The starting design is a 71-residue minibinder that lays two helices against a loop-rich face of its target, an 8-oxo-dGTP diphosphatase from Bacteroidota.

The target's sequence is: MIKVTCAVIIKNGLILAVQRNATQSNPLKWEFPGGKIENGESETDCLLREIQEELEIKVKLDQRLTPVQCNYERNPIELIPYLVTHLSGAIQLQEHIDFKWLLPEELESMDWADADLPVVQEVLNLTSENLIERRV

The binder starts as: SQAAKDAAVDAALSAAIKILRDLYKANKGKLPEAVLRKIMESQQGLVELQKRLRKEKREREKREGGRRRQR

The predicted pose of the binder on its target:
Amino acid sequence: MIKVTCAVIIKNGLILAVQRNATQSNPLKWEFPGGKIENGESETDCLLREIQEELEIKVKLDQRLTPVQCNYERNPIELIPYLVTHLSGAIQLQEHIDFKWLLPEELESMDWADADLPVVQEVLNLTSENLIERRV
Amino acid sequence: SQAAKDAAVDAALSAAIKILRDLYKANKGKLPEAVLRKIMESQQGLVELQKRLRKEKREREKREGGRRRQR
């Protein structure tokens, strides 16, 4: 079982989505940024490392969300999402082709990778219960 | 030094990756699809190389940290 973290990054009530490269598996699909946990690396160290490497921003960890069991390229994976708050820095993409800051009501309109869909649903539930603060 | 060499390689890869992504985006719809695909395949290859080198650097630093504690 490969373990992967991903970050649901919140900035002023908006949620970050990033777009996969045209030549990767799940080409051009949208996802939450993240990556594989390395040997001897904690979930949270992995998350912060991947965010720095992929986006060059600083974030605060808020809440571990519900892990998702899924298949990636026919291999079983566990996707471990975290809710995080943007602290500083402008998005500087490295690997991903594009990004968008989405309103909660825009989340379902995106062409998400299959593994990310349960995470999208959990985020929507949090916004409907006022568990994700929205500021002007 | 090894740290200086590691940093220089990483910076060069980051610059090349960004140039290729920007080249793809600027020329999408203007160049033949075969050319655009090659540009993005090259960009992805450099991303994978950079990930591998960063992982190797982290592994070296763990070994060096262990060595220092034994002194």
């Amino acid at each position: 079982m490969i373990k992967v973290t991903c970050a649901v990054i919140i900035k002023n009530g908006l949620i970050l989505a990033v777009q996969r490269n045209a030549t990767q598996s799940n080409p051009l699909k949208w996802e939450f940024p993240g990556g594989k946990i390395e040997n001897g690396e904690s979930e949270t160290d992995c998350l912060l490392r991947e965010i720095q490497e992929e986006l060059e921003i600083k974030v605060k960890l808020d809440q571990r969300l519900t892990p998702v069991q899924c298949n990636y390229e026919r291999n079983p994976i566990e996707l471990i999402p975290y809710l995080v708050t943007h602290l500083s820095g402008a998005i500087q993409l490295q690997e991903h082709i594009d990004f968008k800051w989405l309103l909660p009501e825009e989340l379902e309109s995106m062409d998400w990778a299959d593994a990310d869909l349960p995470v999208v649903q959990e985020v929507l539930n949090l916004t409907s219960e006022n568990l994700i603060e929205r500021r002007v | 030094s090894q740290a200086a060499k590691d940093a220089a390689v990483d910076a060069a890869l980051s610059a090349a990756i960004k140039i290729l992504r920007d080249l793809y985006k600027a020329n999408k719809g203007k160049l033949p699809e075969a050319v655009l695909r090659k540009i993005m395949e090259s960009q992805q290859g450099l991303v994978e190389l950079q990930k591998r080198l960063r992982k190797e650097k982290r592994e070296r630093e763990k070994r060096e940290g262990g060595r220092r504690r034994q002194r």

All structures and binding outcomes here are computed, and none is measured. The binder's first helix sits beside the target's Leu93, Gln94 and Ile97, while its second runs from the target's Asn21 past Glu95 to Glu38 and Glu53. Each design is made from, and compared with, the best one so far, called the incumbent.

The binder's Lys18 and Gln50 only graze the target's Gln92 and Gln94, respectively. Do leucine in place of Lys18 and glutamate in place of Gln50 undermine the starting design? Yes, predicted binding is far weaker. The binder has no reliable modelled position, and neither change can be blamed separately.

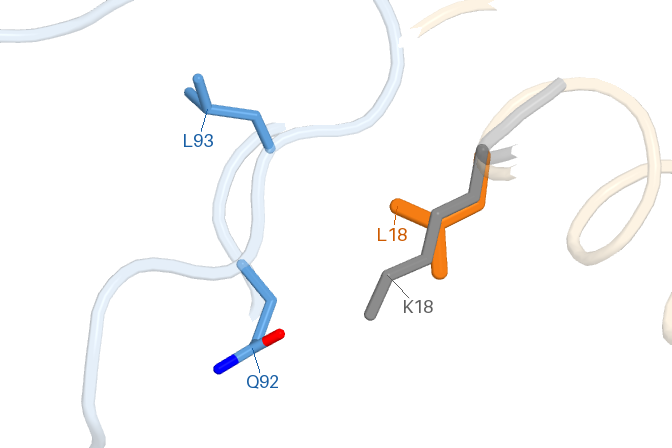
Leucine in place of Lys18, overlaid on the earlier pose, with the old side chain gray, the new one orange and the target's Gln92 and Leu93 blue. Here and below, any dashes link polar atoms that lie close in one sampled model; a bond that most other predictions lack is treated as absent in the text.

What is the verdict on arginine in place of Gln50, at that same light contact with the target's Gln94? Favorable: predicted binding is stronger, and this design becomes the incumbent. Arg50 hydrogen-bonds to both the side chain and backbone of Gln94, probably helped by its length and its donor groups. Nearby hydrogen bonds also rearrange, and the binder's Met40 gains contact with the target's Asn21.

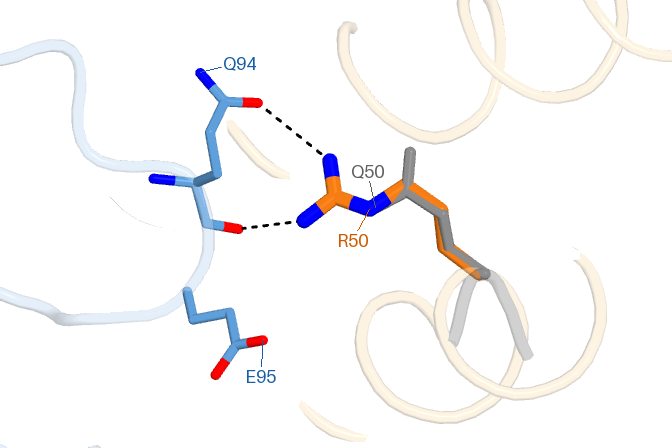
Arginine in place of Gln50, with the target's Gln94 and Glu95.

In the second helix, Gln43 hydrogen-bonds to the target's Asn21 and the backbone of Glu95. Is serine in place of Gln43 predicted to be an improvement? No, it is a step backward. Serine makes no lasting contact, presumably because it is too short to reach.

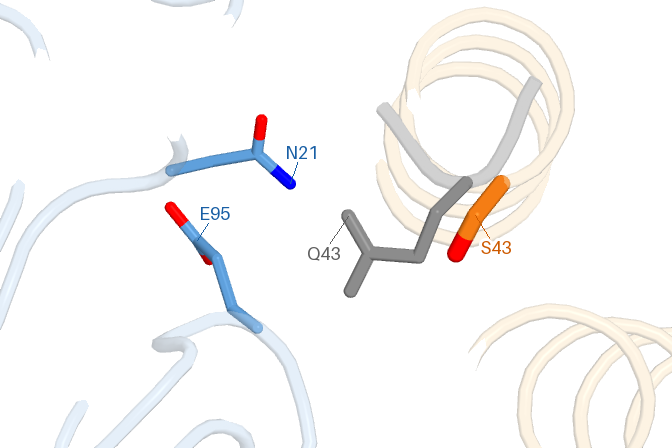
Serine in place of Gln43, with the target's Asn21 and Glu95.

In the first helix, Arg21 hydrogen-bonds to the target's Leu93 backbone and rests against Ile97. Does methionine in place of Arg21 strengthen the binder's hold? No, predicted binding stays roughly where it was, and the incumbent stands. Methionine lies against Leu93, a nonpolar contact that may offset what is lost.

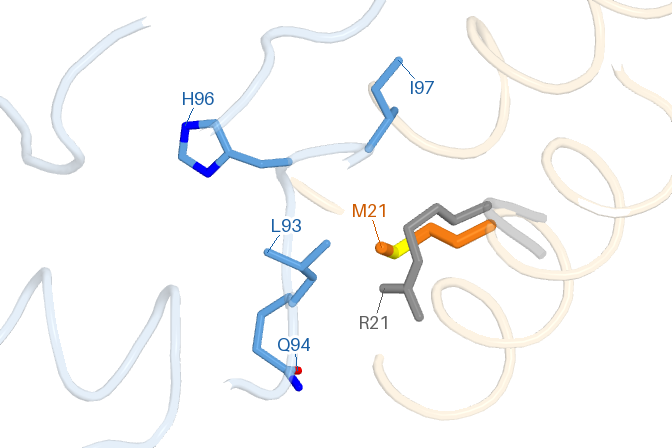
Methionine in place of Arg21, with the target's Leu93, Gln94, His96 and Ile97.

The binder's Arg37 just brushes the target's Thr23. Does threonine in place of Arg37 undermine the incumbent? No, it keeps pace in the prediction, though it is not adopted. Threonine's contact is equally faint, suggesting that this position contributes little.

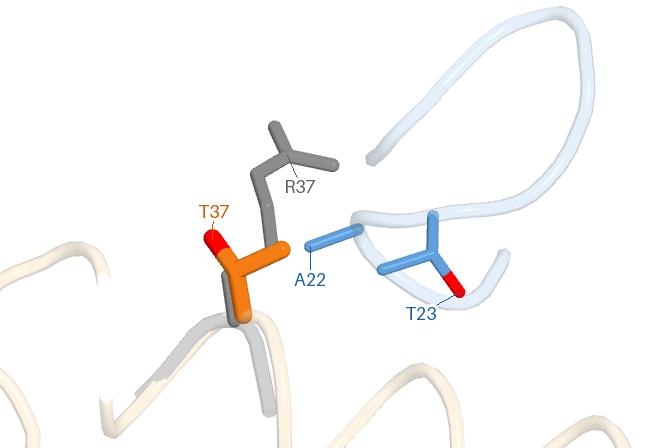
Threonine in place of Arg37, with the target's Ala22 and Thr23.

The binder's Met40 nestles against the target's Asn21 and Ile97, its backbone hydrogen-bonded to Asn21, while Gln43 bonds to the target's Asn21 and Glu95. What is the verdict on lysine in place of Met40 with phenylalanine in place of Gln43? Very unfavorable: predicted binding is much weaker. No dependable complex emerges. A charge beside Ile97, the loss of glutamine's hydrogen bonds, or both could be responsible.

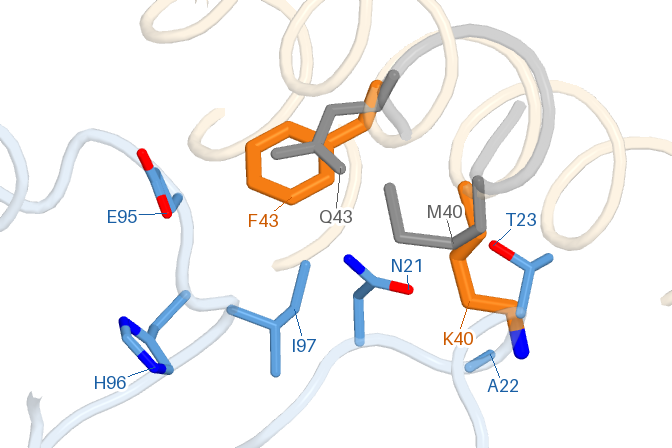
Lysine in place of Met40 and phenylalanine in place of Gln43, with target residues including Asn21, Glu95 and Ile97.

Far along the second helix, Arg58 forms salt bridges with the target's Glu38 and Glu53 and lies against its like-charged Arg49. Is tyrosine in place of Arg58 predicted to improve on the incumbent? No, it is a long step backward. The binder's placement becomes uncertain, plausibly because a neutral ring cannot replace those salt bridges.

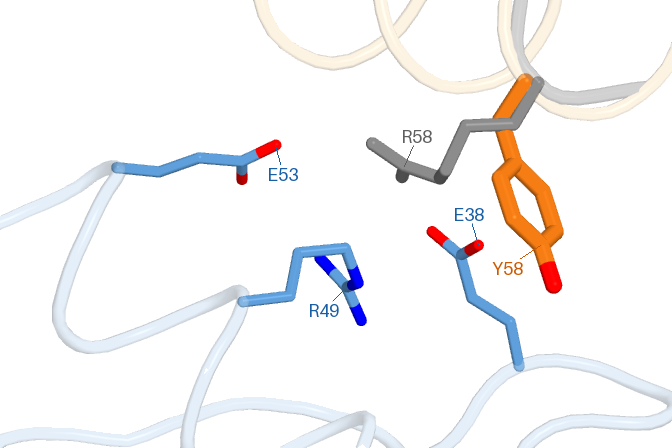
Tyrosine in place of Arg58, overlaid on the earlier pose, with the target's Glu38, Arg49 and Glu53.

The first helix's Tyr24 lightly touches the target's Ala22, Leu28 and Ile97. Does leucine in place of Tyr24 tighten the hold? No, predicted binding gets weaker. Leucine finds no regular partner, and the binder's Arg21 and Lys25 lose their contacts with the target's Ile97 and Asp98, respectively. The larger ring may help seat its neighbors.

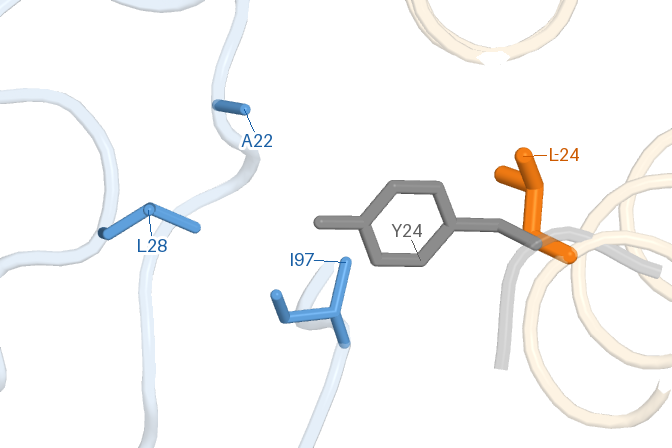
Leucine in place of Tyr24, with the target's Ala22, Leu28 and Ile97.

Does glutamate in place of Arg58, the partner of the target's Glu38 and Glu53, undermine what the incumbent does well? Yes, predicted binding suffers severely. The binder finds no convincing position, as might follow from putting a negative charge beside those acidic side chains.

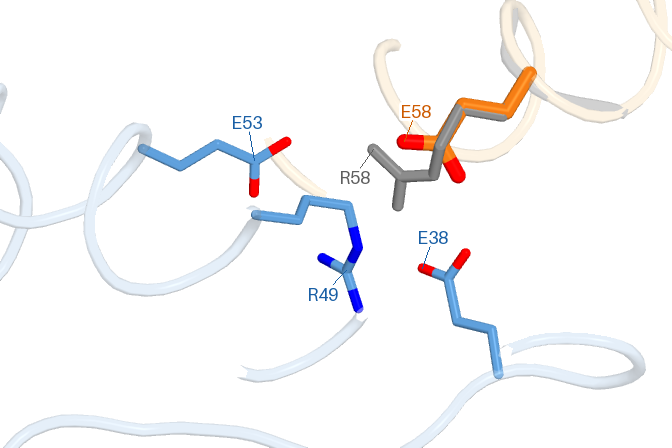
Glutamate in place of Arg58, overlaid on the earlier pose, with the target's Glu38, Arg49 and Glu53.

What is the verdict on arginine in place of Met40, which sits against the target's Asn21 and Ile97? Strongly unfavorable: much weaker predicted binding. The modelled complex is too uncertain to read, but a long, charged side chain probably fits poorly beside nonpolar Ile97.

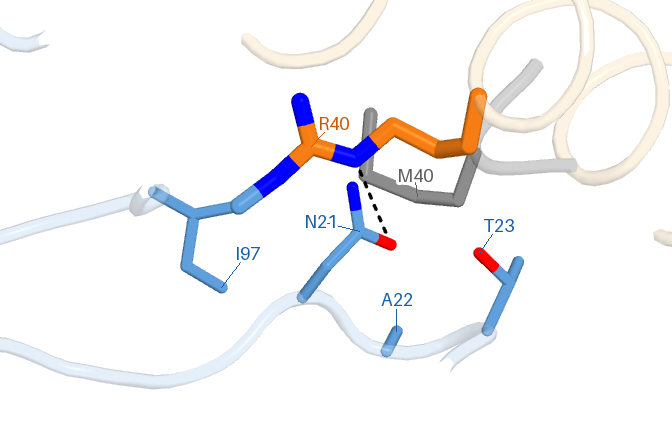
Arginine in place of Met40, with the target's Asn21, Ala22, Thr23 and Ile97.

Is histidine in place of Arg58, at the salt bridges to the target's Glu38 and Glu53, predicted to be an improvement? No, it is a major setback. No trustworthy arrangement appears. Histidine is shorter and mostly uncharged at neutral pH, so it likely cannot bridge the glutamates.

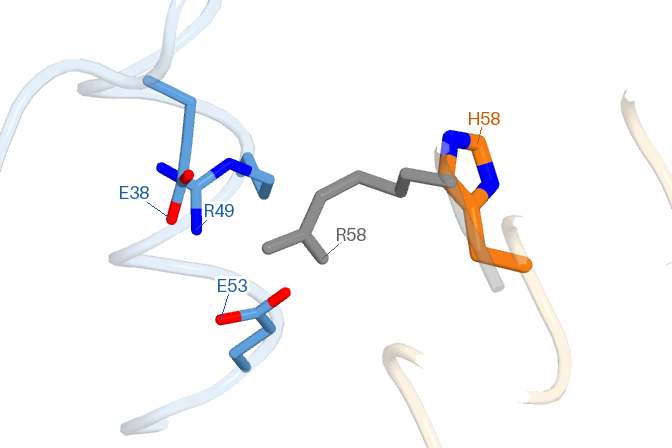
Histidine in place of Arg58, with the target's Glu38, Arg49 and Glu53.

Does glutamine in place of Arg37, which skims the target's Thr23, strengthen the hold? No, predicted binding is about the same, and the incumbent stays. Glutamine also skims Thr23, again suggesting a tolerant position at the rim.

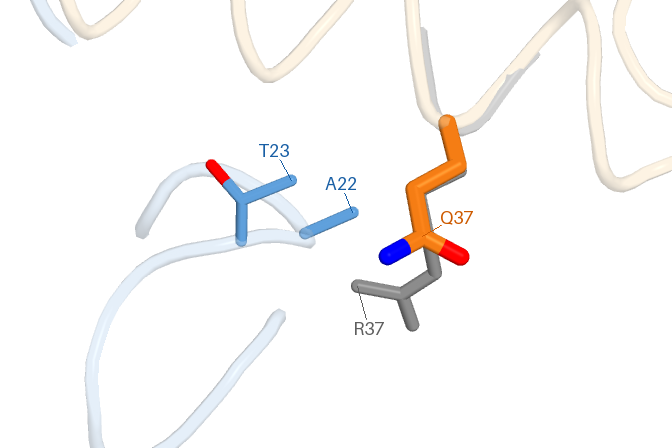
Glutamine in place of Arg37, with the target's Ala22 and Thr23.

Does lysine in place of Arg58, which pairs with the target's Glu38 and Glu53, undermine the incumbent? Yes, predicted binding weakens, though less than with the other replacements here. Lysine holds no persistent contact. Positive charge seems to help, but spanning the glutamates may take arginine's longer reach and broad guanidinium group.

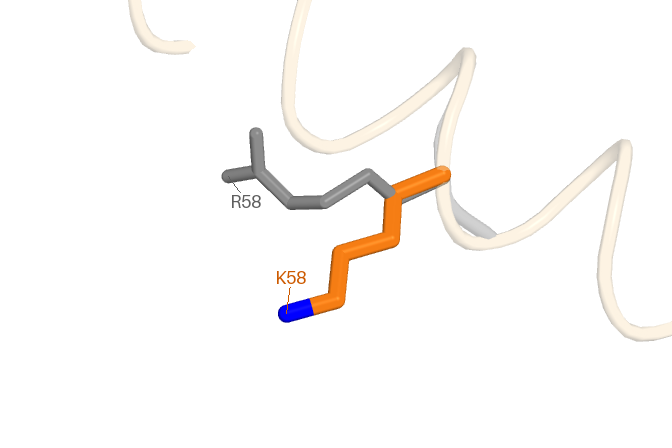
Lysine in place of Arg58, with the old binder overlaid on the new pose and no target residue near enough to draw.

What is the verdict on glutamine in place of Arg21, which meets the target's Leu93 backbone and Ile97? Unfavorable: weaker predicted binding. Glutamine instead hydrogen-bonds to the target's His96 backbone. The binder's Lys25 loses its salt bridge to the target's Asp98, but that also happens with methionine at position 21, so reduced nonpolar contact is a likelier explanation.

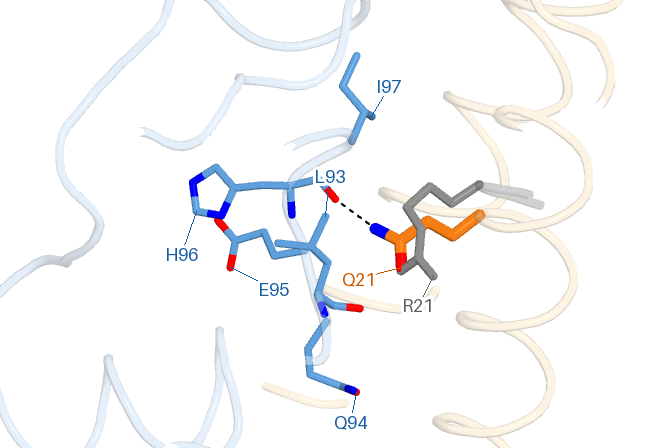
Glutamine in place of Arg21, with the target's Leu93 through Ile97.

The second helix's Gln44 leans on the target's Gln24. Is tyrosine in place of Gln44 predicted to be an improvement? Yes, and this design, which retains Arg50, becomes the incumbent. Tyrosine keeps the contact, adds a hydrogen bond to Gln24 and reaches the target's Asn21. A broad ring with a polar tip seems well suited to these loop amides.

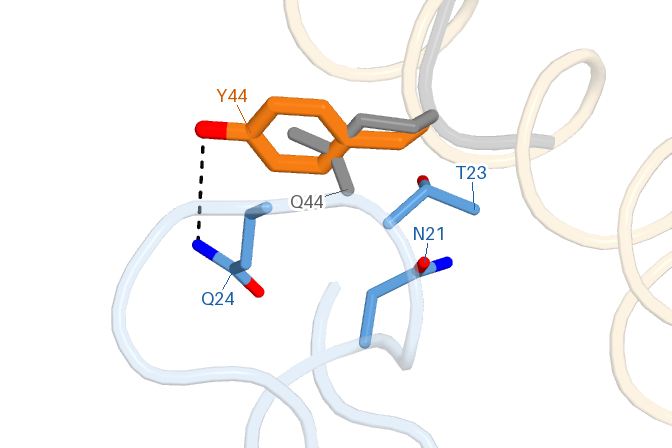
Tyrosine in place of Gln44, with the target's Asn21, Thr23 and Gln24.

In the first helix, Ser14 grazes the target's Gln94, and Lys25 forms a salt bridge with the target's Asp98. Do tryptophan in place of Ser14 and tyrosine in place of Lys25 strengthen the hold? No, predicted binding gets far weaker. The binder cannot be placed with confidence. Added bulk and the missing positive charge are both possible causes, and this design cannot separate them.

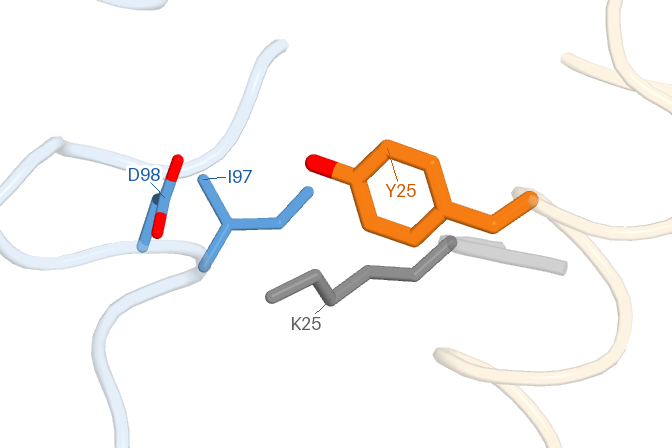
Tyrosine in place of Lys25, with the target's Ile97 and Asp98.

The binder's Arg50 lies along the target's Gln94, hydrogen-bonding to its side chain and backbone. Does leucine in place of Arg50 undermine the incumbent? Yes, predicted binding falls sharply. Leucine scarcely reaches Gln94, and the binder's Met40 comes away from the target's Ile97. The binder's Ser14 gains a hydrogen bond to Gln94, apparently too little to replace arginine's.

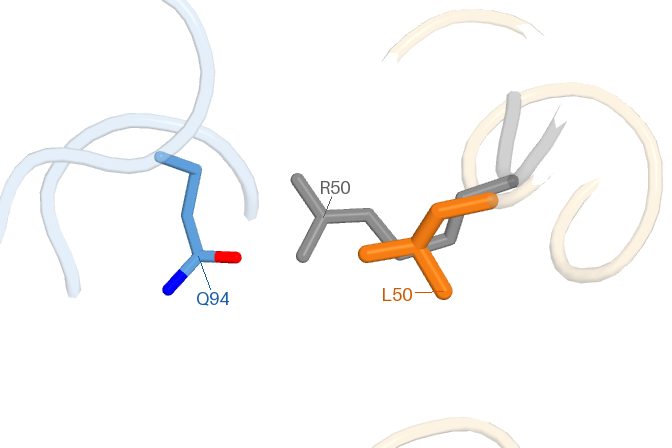
Leucine in place of Arg50, with the target's Gln94.

The binder's Met40 touches the target's Asn21 and Ile97, and Gln43 hydrogen-bonds to the target's Asn21 and Glu95 backbone. What is the verdict on leucine in place of Met40 with histidine in place of Gln43? Favorable: predicted binding is stronger, and both changes join the incumbent. Leu40 keeps methionine's contacts and adds a hydrogen bond from its backbone to the target's Thr23. His43 bonds to Asn21 but not Glu95, and the binder's Tyr44 loses touch with Asn21. The pair may fit better while preserving nonpolar character at 40 and hydrogen bonding at 43, though neither earns the credit alone.

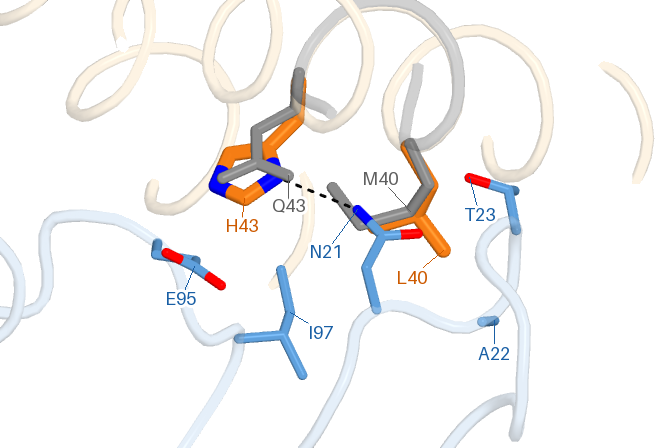
Leucine in place of Met40 and histidine in place of Gln43, with target residues including Asn21, Thr23, Glu95 and Ile97.

The binder's Leu40 rests against the target's Asn21 and Ile97, and its backbone bonds to Asn21 and Thr23. Is tryptophan in place of Leu40 predicted to be an improvement? No, it is a large step backward. The ring touches the target's Asn21, His96 and Ile97, but those backbone hydrogen bonds vanish, as do bonds from the binder's His43 and Arg21. Its bulk probably pushes neighboring groups out of alignment.

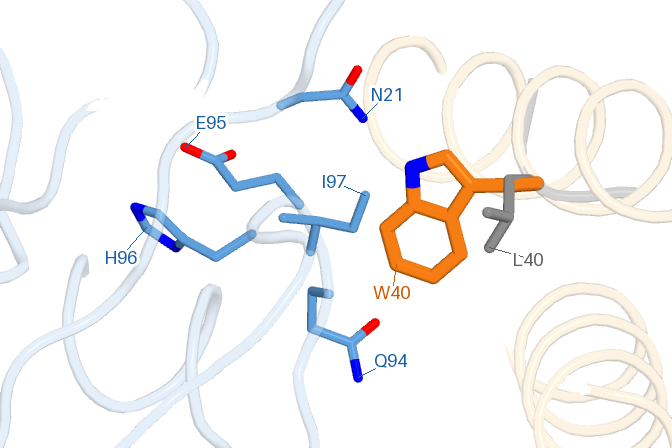
Tryptophan in place of Leu40, with the old binder overlaid on the new pose, beside the target's Asn21 and Gln94 through Ile97.

The best design overall carries leucine in place of Met40, histidine in place of Gln43, tyrosine in place of Gln44 and arginine in place of Gln50. It is predicted to bind far better than the start, with a confidently modelled interface.

Its sequence is: SQAAKDAAVDAALSAAIKILRDLYKANKGKLPEAVLRKILESHYGLVELRKRLRKEKREREKREGGRRRQR

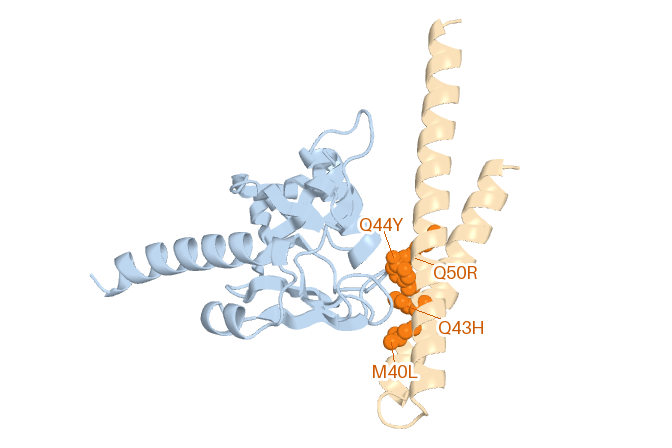
The whole final complex, with the target pale blue, the binder pale orange and the side chains that differ from the start as orange spheres.

For this target, the predictions favor a second helix with arginine at 58, bridging the target's Glu38 and Glu53, and arginine at 50, hydrogen-bonding to its Gln94. Around the target's Asn21, Gln24 and Ile97, they favor a medium-sized nonpolar side chain at binder position 40, a hydrogen-bonding one with enough reach at 43, and tyrosine at 44. The binder's Val47 and Lys51 also meet the target's Glu95, though neither is tested.

On the first helix, the predictions favor keeping Tyr24 and having arginine or methionine at 21, near the target's Leu93 and Ile97. Binder position 37, on the second helix, tolerates both replacements tried. The changes to avoid are charge or great bulk at 40, a short side chain at 43, glutamine at 21, leucine at 24 or 50, and any of the tested substitutes for Arg58, especially those without its positive charge.